# Nanobody swaps against a PemK/MazF family toxin

The target is a PemK/MazF family toxin from a type II toxin-antitoxin system of Alphaproteobacteria.

Target sequence: MTERPAPPLPEPGDLWDYPYLWAWQAERGEEEGRKNRPCAVALAVRKHQGQTEVILLPVTSQQPPAERSCVEVPEIERKRAGLDELIRLWVICDEFNADLPEQSYYFEPHGRLGAFSRSFTKILQSALAKAIRSRRAITINRR

Starting nanobody (VHH): QVQLQESGGGLVQAGGSLRLSCAASGNTRSLKLMGWYRQAPGKEREFVAAITRGGITWYADSVKGRFTISRDNAKNTVYLQMNSLKPEDTAVYYCASVFGPYWGQGTQVTVSS

Computed backbone of the complex, before any changes:
């Protein structure tokens, strides 16, 4: 008789191979990401009903435009997390995907890539909060 | 594609309470992160609070413990419960899609001494 452990829930600081849906894709009416990419779990909050909401930030090797909110991943964190140490990587902090791991099939058992340190995870959380707080007043002369 | 309409503002004495509502209409399924911002005369618009569809929240330090953001996804409505109001909370309060383009027209909150 075989017993299977429950799949591990994503935790803050985790990196998961995840089918991230970019904001521009969602604006076009796309409902699923086109390919998997590394995503950092910024937050994981258990809800009253036993569901967990996770906030996922995408990692990219393409340097973001200056107006985007992002954090470059230091080499020590790329090494710690098992990412490619030889290329520059950024975490985008002004968009995210939200998911419920208990109900999602996007969190495959072998999809966890590694983790950032606690201190770098707090930097990502702070960058997300700053992007939320500093939502630019683009409504002035918005055309 | 999305319209946001605030209500619930008004005049209240310091120490009082108000509850703001933000009703969303249109293609509301795209409204993932909703927030409240405020702008006092002569000042820049500042963040107040934000909430995800799942209930994860952020607050400005100046309102923590006094204001509570909530949402009812079935009604497509976001709320801001404002308690222990101070004169410095006087502002026009705007509902917004935080990382999106949609803003409400604003509702005035005036807190008298």
């Amino acid at each position: 008789m075989t017993e299977r452990p429950a799949p591990p829930l994503p935790e803050p600081g985790d990196l998961w191979d995840y089918p991230y849906l970019w904001a521009w894709q969602a604006e076009r009416g796309e409902e699923e990401g086109r390919k998997n990419r590394p995503c950092a779990v910024a937050l994981a909050v258990r809800k009253h009903q036993g569901q967990t909401e996770v906030i996922l930030l995408p990692v990219t090797s393409q340097q973001p435009p200056a107006e985007r909110s992002c954090v470059e991943v230091p080499e020590i964190e790329r090494k710690r997390a098992g990412l490619d140490e030889l290329i520059r990587l950024w975490v985008i902090c002004d968009e995210f995907n939200a998911d419920l791991p208990e109900q999602s099939y996007y969190f495959e058992p072998h999809g966890r890539l590694g983790a950032f340190s606690r201190s770098f995870t707090k930097i990502l959380q702070s960058a997300l909060a700053k992007a939320i707080r500093s939502r630019r007043a683009i409504t002035i002369n918005r055309r | 594609q999305v319209q946001l309409q605030e209500s619930g503002g008004g005049l209240v004495q310091a120490g009082g309470s108000l509850r703001l509502s933000c009703a969303a209409s249109g293609n509301t399924r795209s409204l993932k992160l909703m927030g409240w911002y405020r702008q006092a005369p002569g000042k820049e618009r500042e963040f107040v609070a934000a909430i995800t569809r799942g209930g994860i929240t952020w607050y400005a330090d100046s309102v923590k413990g006094r204001f509570t953001i909530s949402r009812d996804n079935a009604k497509n409505t976001v709320y801001l419960q404002m308690n222990s109001l101070k004169p410095e909370d006087t502002a026009v309060y705007y509902c917004a899609s935080v990382f999106g383009p949609y803003w409400g027209q604003g509702t005035q909150v005036t807190v008298s001494s």

The site spans strands carrying L43, V45, E53, I55 and F96, a helix carrying L128, A129, I132 and R133, and the loop residue R135. The starting nanobody meets it with all three CDRs and with framework residues Y37, F47 and W103. Numbering runs sequentially along each chain and follows no antibody scheme. All structures and binding changes come from a computational model, and none is measured.

## Design 1: Y59→L

Swapping Y59 in CDR2 for leucine raises predicted affinity over the starting nanobody. Both residues hydrogen-bond to target R133 through the backbone, which needs no aromatic ring. Elsewhere, binder G54 loses its backbone bond to target K47, so the contacts do not explain the gain. This design becomes the current lead.

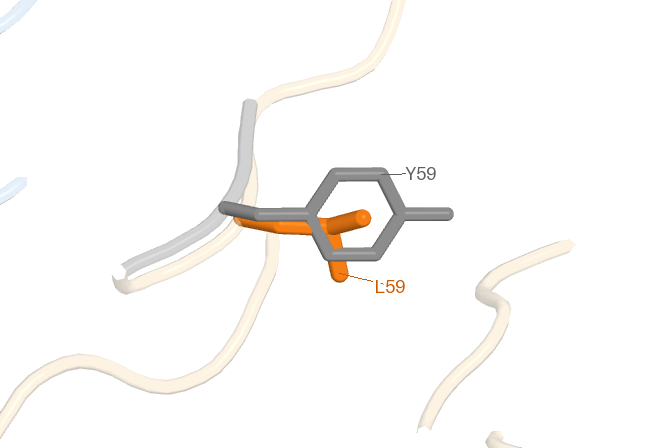
Y59→L, with the old side chain gray and the new one orange; target residues, blue in close-ups, are too distant to appear here. Throughout, dashed lines are the polar contacts of just the one model drawn; a bond that most other predictions lack is treated as absent in the text.

## Design 2: V98→K and F99→H

The CDR3 swaps V98→K and F99→H are strongly disfavored by the calculation. In the current lead, V98 rests against target I132, and F99 lies among target residues including F96, L128 and I132. The variant cannot be placed reliably. Charge and polarity probably suit this greasy patch poorly, though neither swap is isolated.

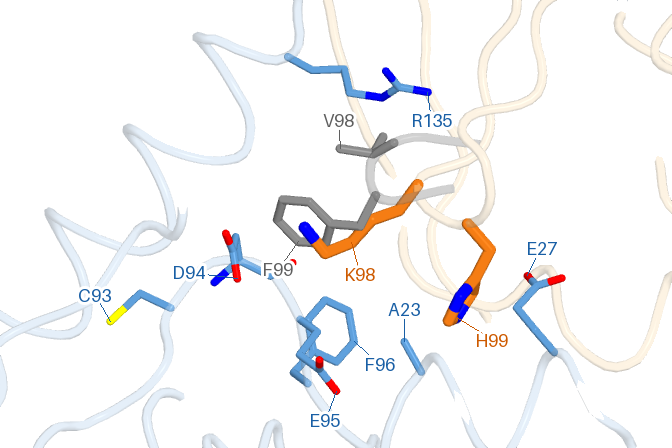
V98→K and F99→H laid onto the earlier pose, with target D94, E95, F96 and R135.

## Design 3: K32→L and F99→I

With K32→L in CDR1 and F99→I in CDR3, predicted affinity falls sharply. K32 only grazes target F96 and N97, whereas F99 makes broad contact. Losing the ring is a plausible cause, but the swaps come together and yield no dependable structure to inspect.

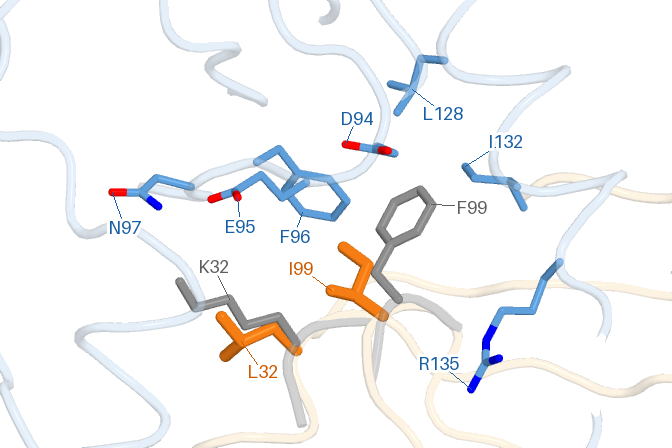
K32→L and F99→I laid onto the earlier pose, with target F96, N97, L128 and I132.

## Design 4: I56→N

I56→N in CDR2 is predicted to destabilize the complex severely. Isoleucine sits against target L43, V45, E53 and I55, a mostly hydrophobic strand surface. With asparagine, the model finds no convincing arrangement. The two side chains are similar in size, which suggests that nonpolar character matters here.

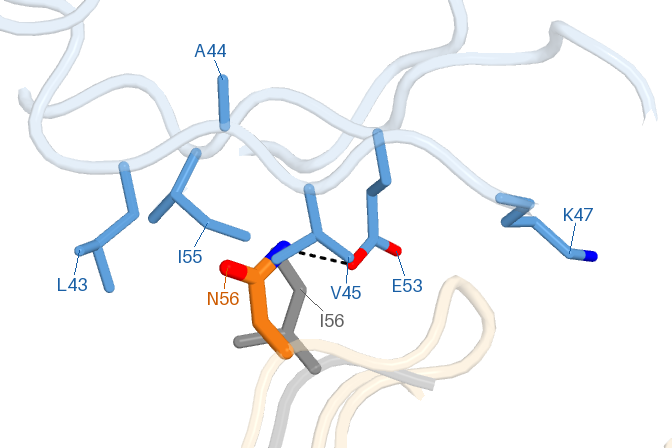
I56→N with target L43, V45, E53 and I55.

## Design 5: G55→N and V98→D

The design carrying G55→N in CDR2 and V98→D in CDR3 is expected to be a much weaker binder. Position 55 skims target E53 either way. V98 contacts target I132 and bonds to R135 through its backbone, while D98 merely brushes T139.

The nanobody shifts: its K32 gains target T139, but L33 leaves target F96, F99 leaves target D94 and E95, and R53 nears the like-charged target R143. A carboxylate beside I132 may drive the move, though G55→N could contribute.

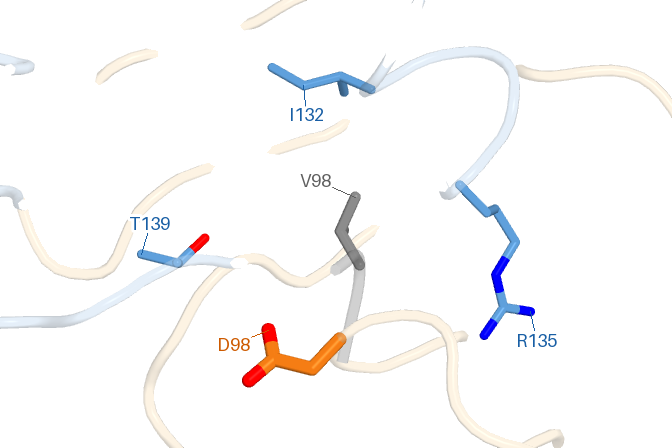
V98→D with target I132, R135 and T139.

## Design 6: V98→I and F99→S

Together, V98→I and F99→S in CDR3 are predicted to stabilize the complex. I98 lies against target I132 and R135, though without valine's backbone bond to R135. S99 trades the ring's broad contact for a hydrogen bond to the backbone of target A137.

The binder settles differently. K32 reaches target T139, Y37 bonds to the backbone of target R133, and the G55 backbone bonds to target E53. Meanwhile F47 leaves target I132, T52 leaves target F96, and L59 loses its bond to target R133. The gain may belong to this whole rearrangement. Both swaps join L59 in the current lead.

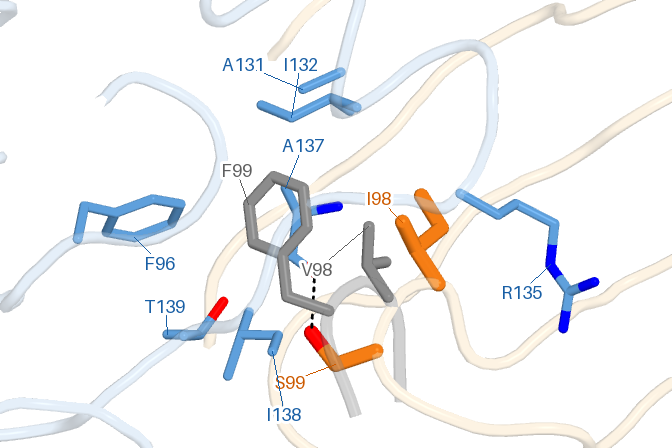
V98→I and F99→S with target F96, I132, R135, A137 and T139.

## Design 7: S99→L

Predicted affinity drops steeply with S99→L. Leucine has no hydroxyl for the target A137 backbone and makes only glancing contact with D94, F96 and R135. Binder F47 regains target I132, but the new bonds from Y37 and G55 disappear. Hydrophobic bulk seems a poor trade for these polar links.

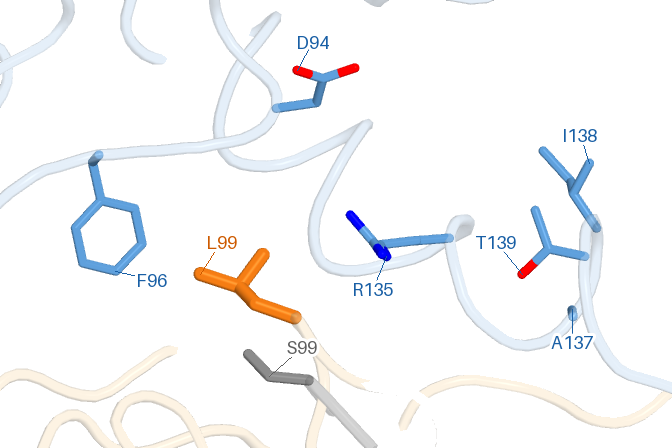
S99→L with target D94, F96, R135 and A137.

## Design 8: I56→E and W58→M

The CDR2 pair I56→E and W58→M is heavily disfavored by the calculation. In the current lead, I56 covers the target strands, and W58 bridges target L43 to helix residues A129 and I132. No trustworthy placement emerges for the variant. Either a charge on this nonpolar surface or the loss of the broad indole could be responsible.

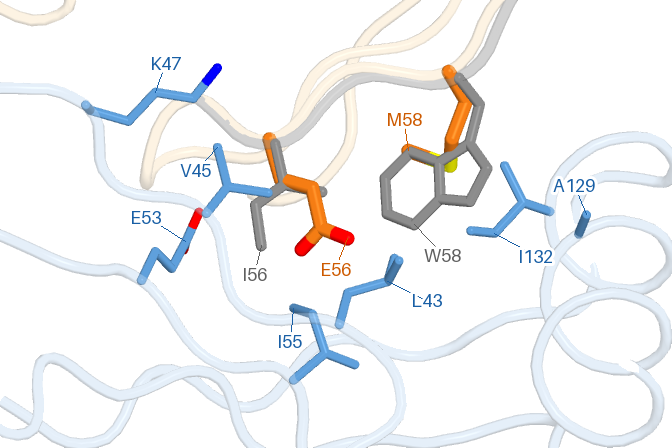
I56→E and W58→M laid onto the earlier pose, with target L43, V45, I55, A129 and I132.

## Design 9: I56→L

I56→L gives what is expected to be a weaker binder. Leucine still touches target L43, V45, E53 and I55, but the backbone bonds from binder positions 55 and 56 to E53 are gone. Isoleucine branches next to the backbone and favors an extended chain, which may hold this stretch in bonding position.

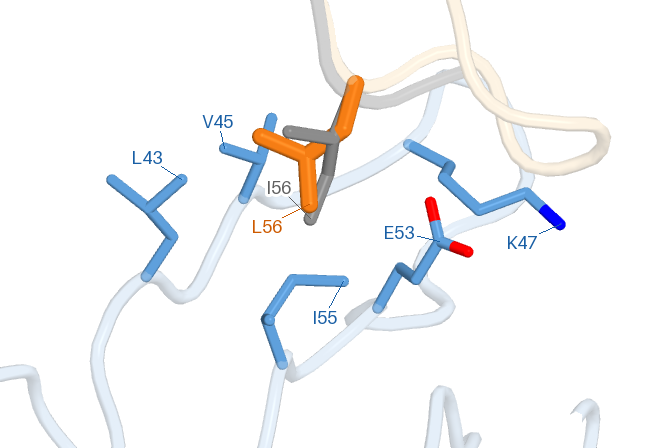
I56→L with target L43, V45, E53 and I55.

## Design 10: W58→F

With W58→F in CDR2, predicted affinity falls. Phenylalanine keeps target L43 and I132 and exchanges A129 for L128, while binder F47 picks up target I132. The smaller ring probably fills the space between strand and helix less completely than tryptophan.

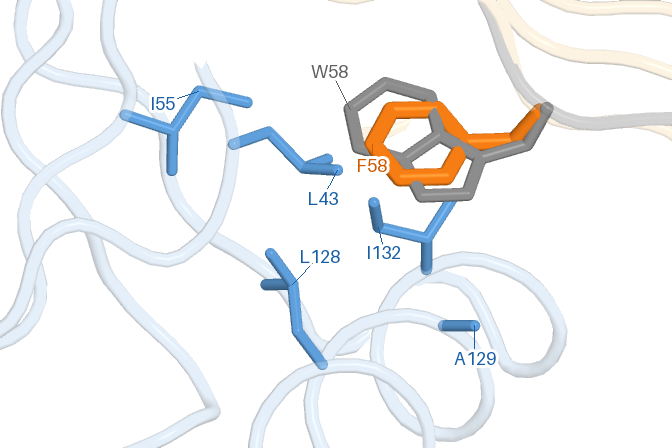
W58→F with target L43, L128, A129 and I132.

## Design 11: I56→G and S99→I

Combining I56→G in CDR2 with S99→I in CDR3 is predicted to destabilize the complex greatly. Glycine removes the side chain covering target L43, V45 and I55, and isoleucine removes the hydroxyl that bonds to target A137. The model cannot seat this variant with confidence, and either loss might account for that.

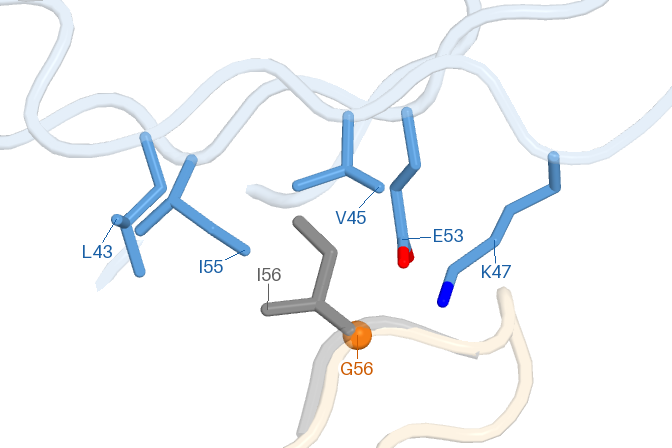
I56→G laid onto the earlier pose, with target L43, V45, E53 and I55.

## Design 12: I98→L

The calculation strongly disfavors I98→L in CDR3. Leucine still meets target I132 and R135, and binder F47 and Y102 gain contacts with them. However, Y37, G55 and S99 lose their hydrogen bonds to target R133, E53 and A137, respectively. Moving the side chain's branch point appears to disturb the fit well beyond position 98.

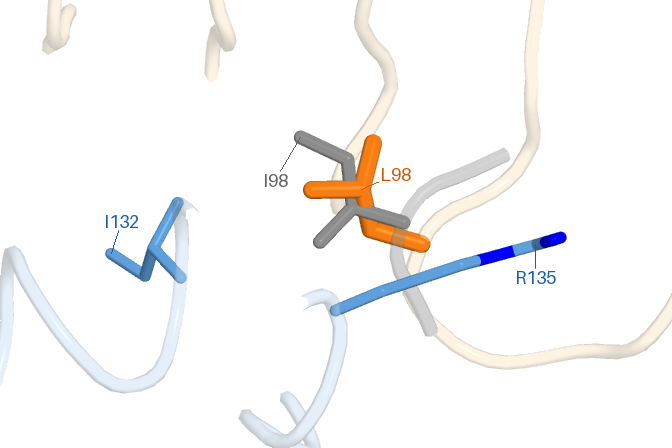
I98→L with target I132 and R135.

## Design 13: S99→T

S99→T is expected to make a far weaker binder. Threonine keeps a hydroxyl, yet it leans on target I138 and makes no bond to A137. Binder I98 also loses target I132, and G55 loses its bond to target E53. There may be no room for an extra methyl in the geometry serine adopts.

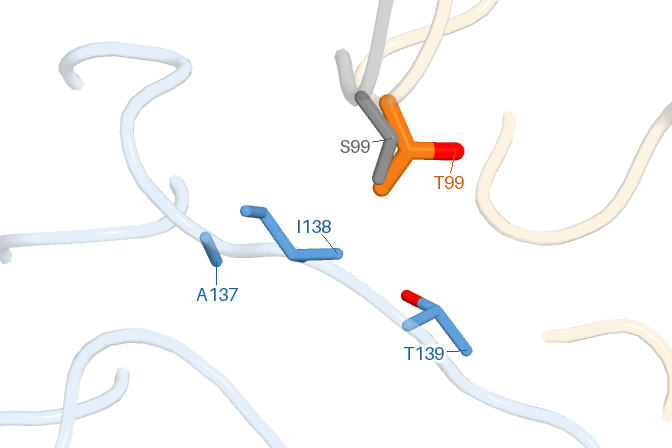
S99→T with target A137, I138 and T139.

## Design 14: R53→N

R53→N in CDR2 is favored by the calculation. Arginine scarcely reaches target N141, whereas asparagine hydrogen-bonds to it. A short amide that can both donate and accept seems well matched to another amide. N53 is carried forward with L59, I98 and S99 in the current lead.

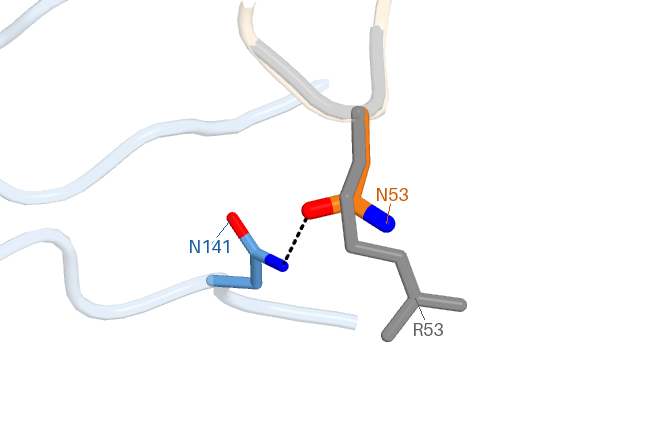
R53→N with target N141.

## Design 15: S97→L and I98→F

With S97→L and I98→F in CDR3, predicted affinity falls a long way. Position 97 keeps its backbone bond to target R135, and F98 still contacts target I132 and R135. Binder F47 gains target I132, and the Y102 backbone bonds to target R135. But S99, which in the current lead bonds to the backbones of target A137 and T139, loses these links, a likely source of the penalty.

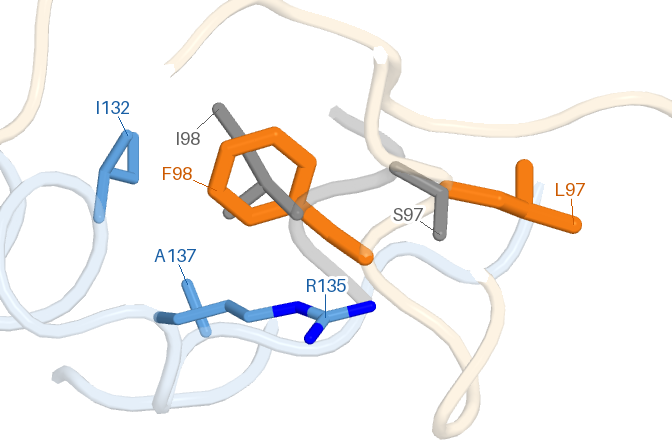
S97→L and I98→F with target I132, R135 and A137.

## Design 16: I98→F

On its own, I98→F is predicted to destabilize the complex markedly. The ring retains target I132 and R135, and binder F47 gains I132, but S99 again loses its bonds to target A137 and T139. That disruption therefore does not need S97→L. The bulkier residue probably displaces its neighbor.

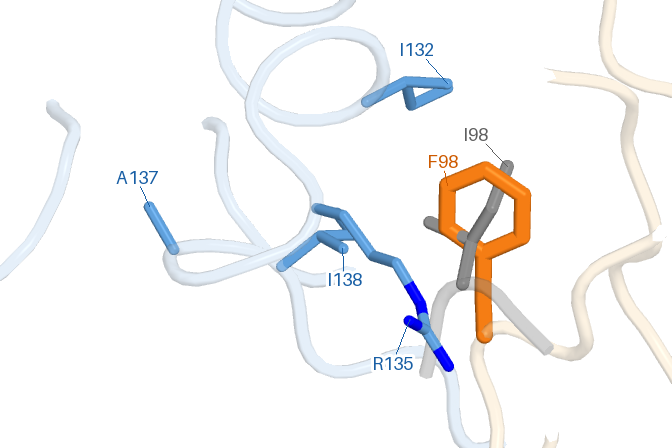
I98→F with target I132, R135, A137 and I138.

## Design 17: L33→N

L33→N in CDR1 yields what is expected to be a much weaker binder. Leucine spans target F96 and I132, and with asparagine the binding geometry is uncertain. As at position 56, an amide facing hydrophobic residues would likely shed water without gaining a bonding partner.

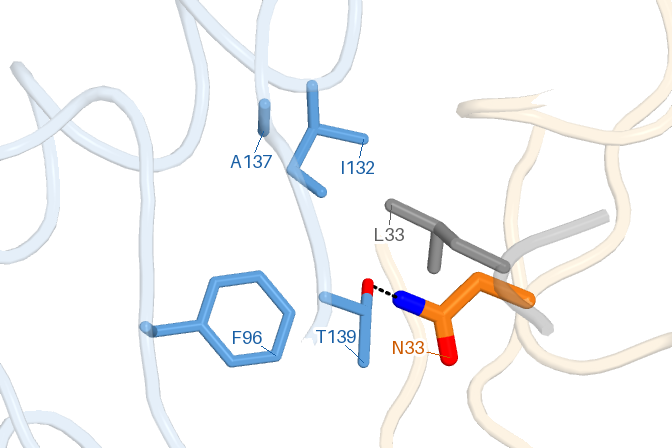
L33→N with target F96, I132, A137 and T139.

## Design 18: T52→S and Y102→Q

T52→S in CDR2 and Y102→Q in CDR3 are jointly disfavored by the calculation. Position 52 keeps its hydrogen bond to target E53, position 102 stays at the fringe of target R135, and binder K32 gains a bond to the target T139 backbone. These contacts leave the decline unexplained, and neither swap is kept.

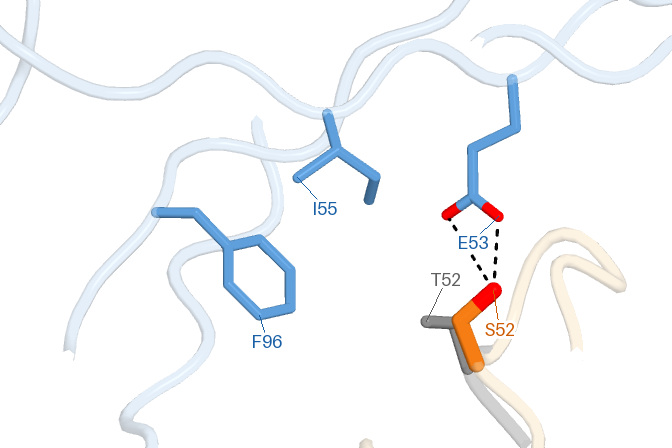
T52→S with target E53, I55 and F96.

## The final lead: R53→N, Y59→L, V98→I and F99→S

Design 14 is the best overall. Its interface is modelled with confidence, and its predicted affinity is far above that of the starting nanobody.

Final sequence: QVQLQESGGGLVQAGGSLRLSCAASGNTRSLKLMGWYRQAPGKEREFVAAITNGGITWLADSVKGRFTISRDNAKNTVYLQMNSLKPEDTAVYYCASISGPYWGQGTQVTVSS

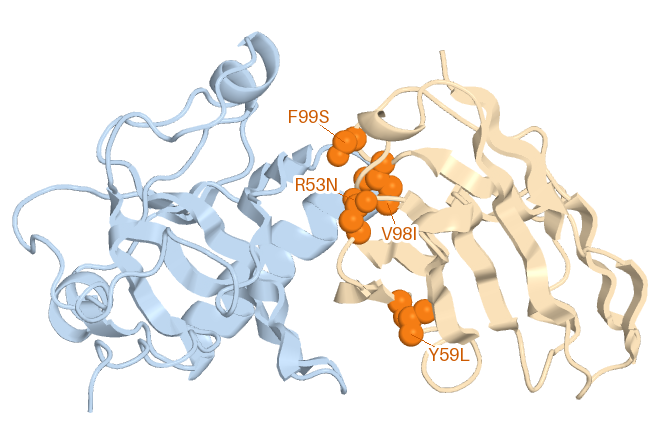
The final complex, with the target pale blue, the binder pale orange and side chains that differ from the start as orange spheres.

## What this target wants from a binder

The predictions favor hydrophobic cover for the target's strands and helix, especially around I132. On the binder, that means leucine at 33, isoleucine at 56, tryptophan at 58 and isoleucine at 98. Shape matters too, since leucine at 56 or 98 and phenylalanine at 58 or 98 all lower predicted affinity.

Around this core, they favor short polar side chains and backbone hydrogen bonds. Binder S99, paired with I98, reaches the backbone of target A137 and T139, and N53 meets target N141. T52 and the backbone of positions 54 to 56 engage target E53. Y37 bonds to the target helix backbone and, with W103 and CDR3, surrounds target R135.

The calculations argue against polar or charged residues in the core, although the charged ones appear only in paired swaps. Once serine occupies 99, they also disfavor threonine or leucine there, along with neighboring swaps that break its hydrogen bonds.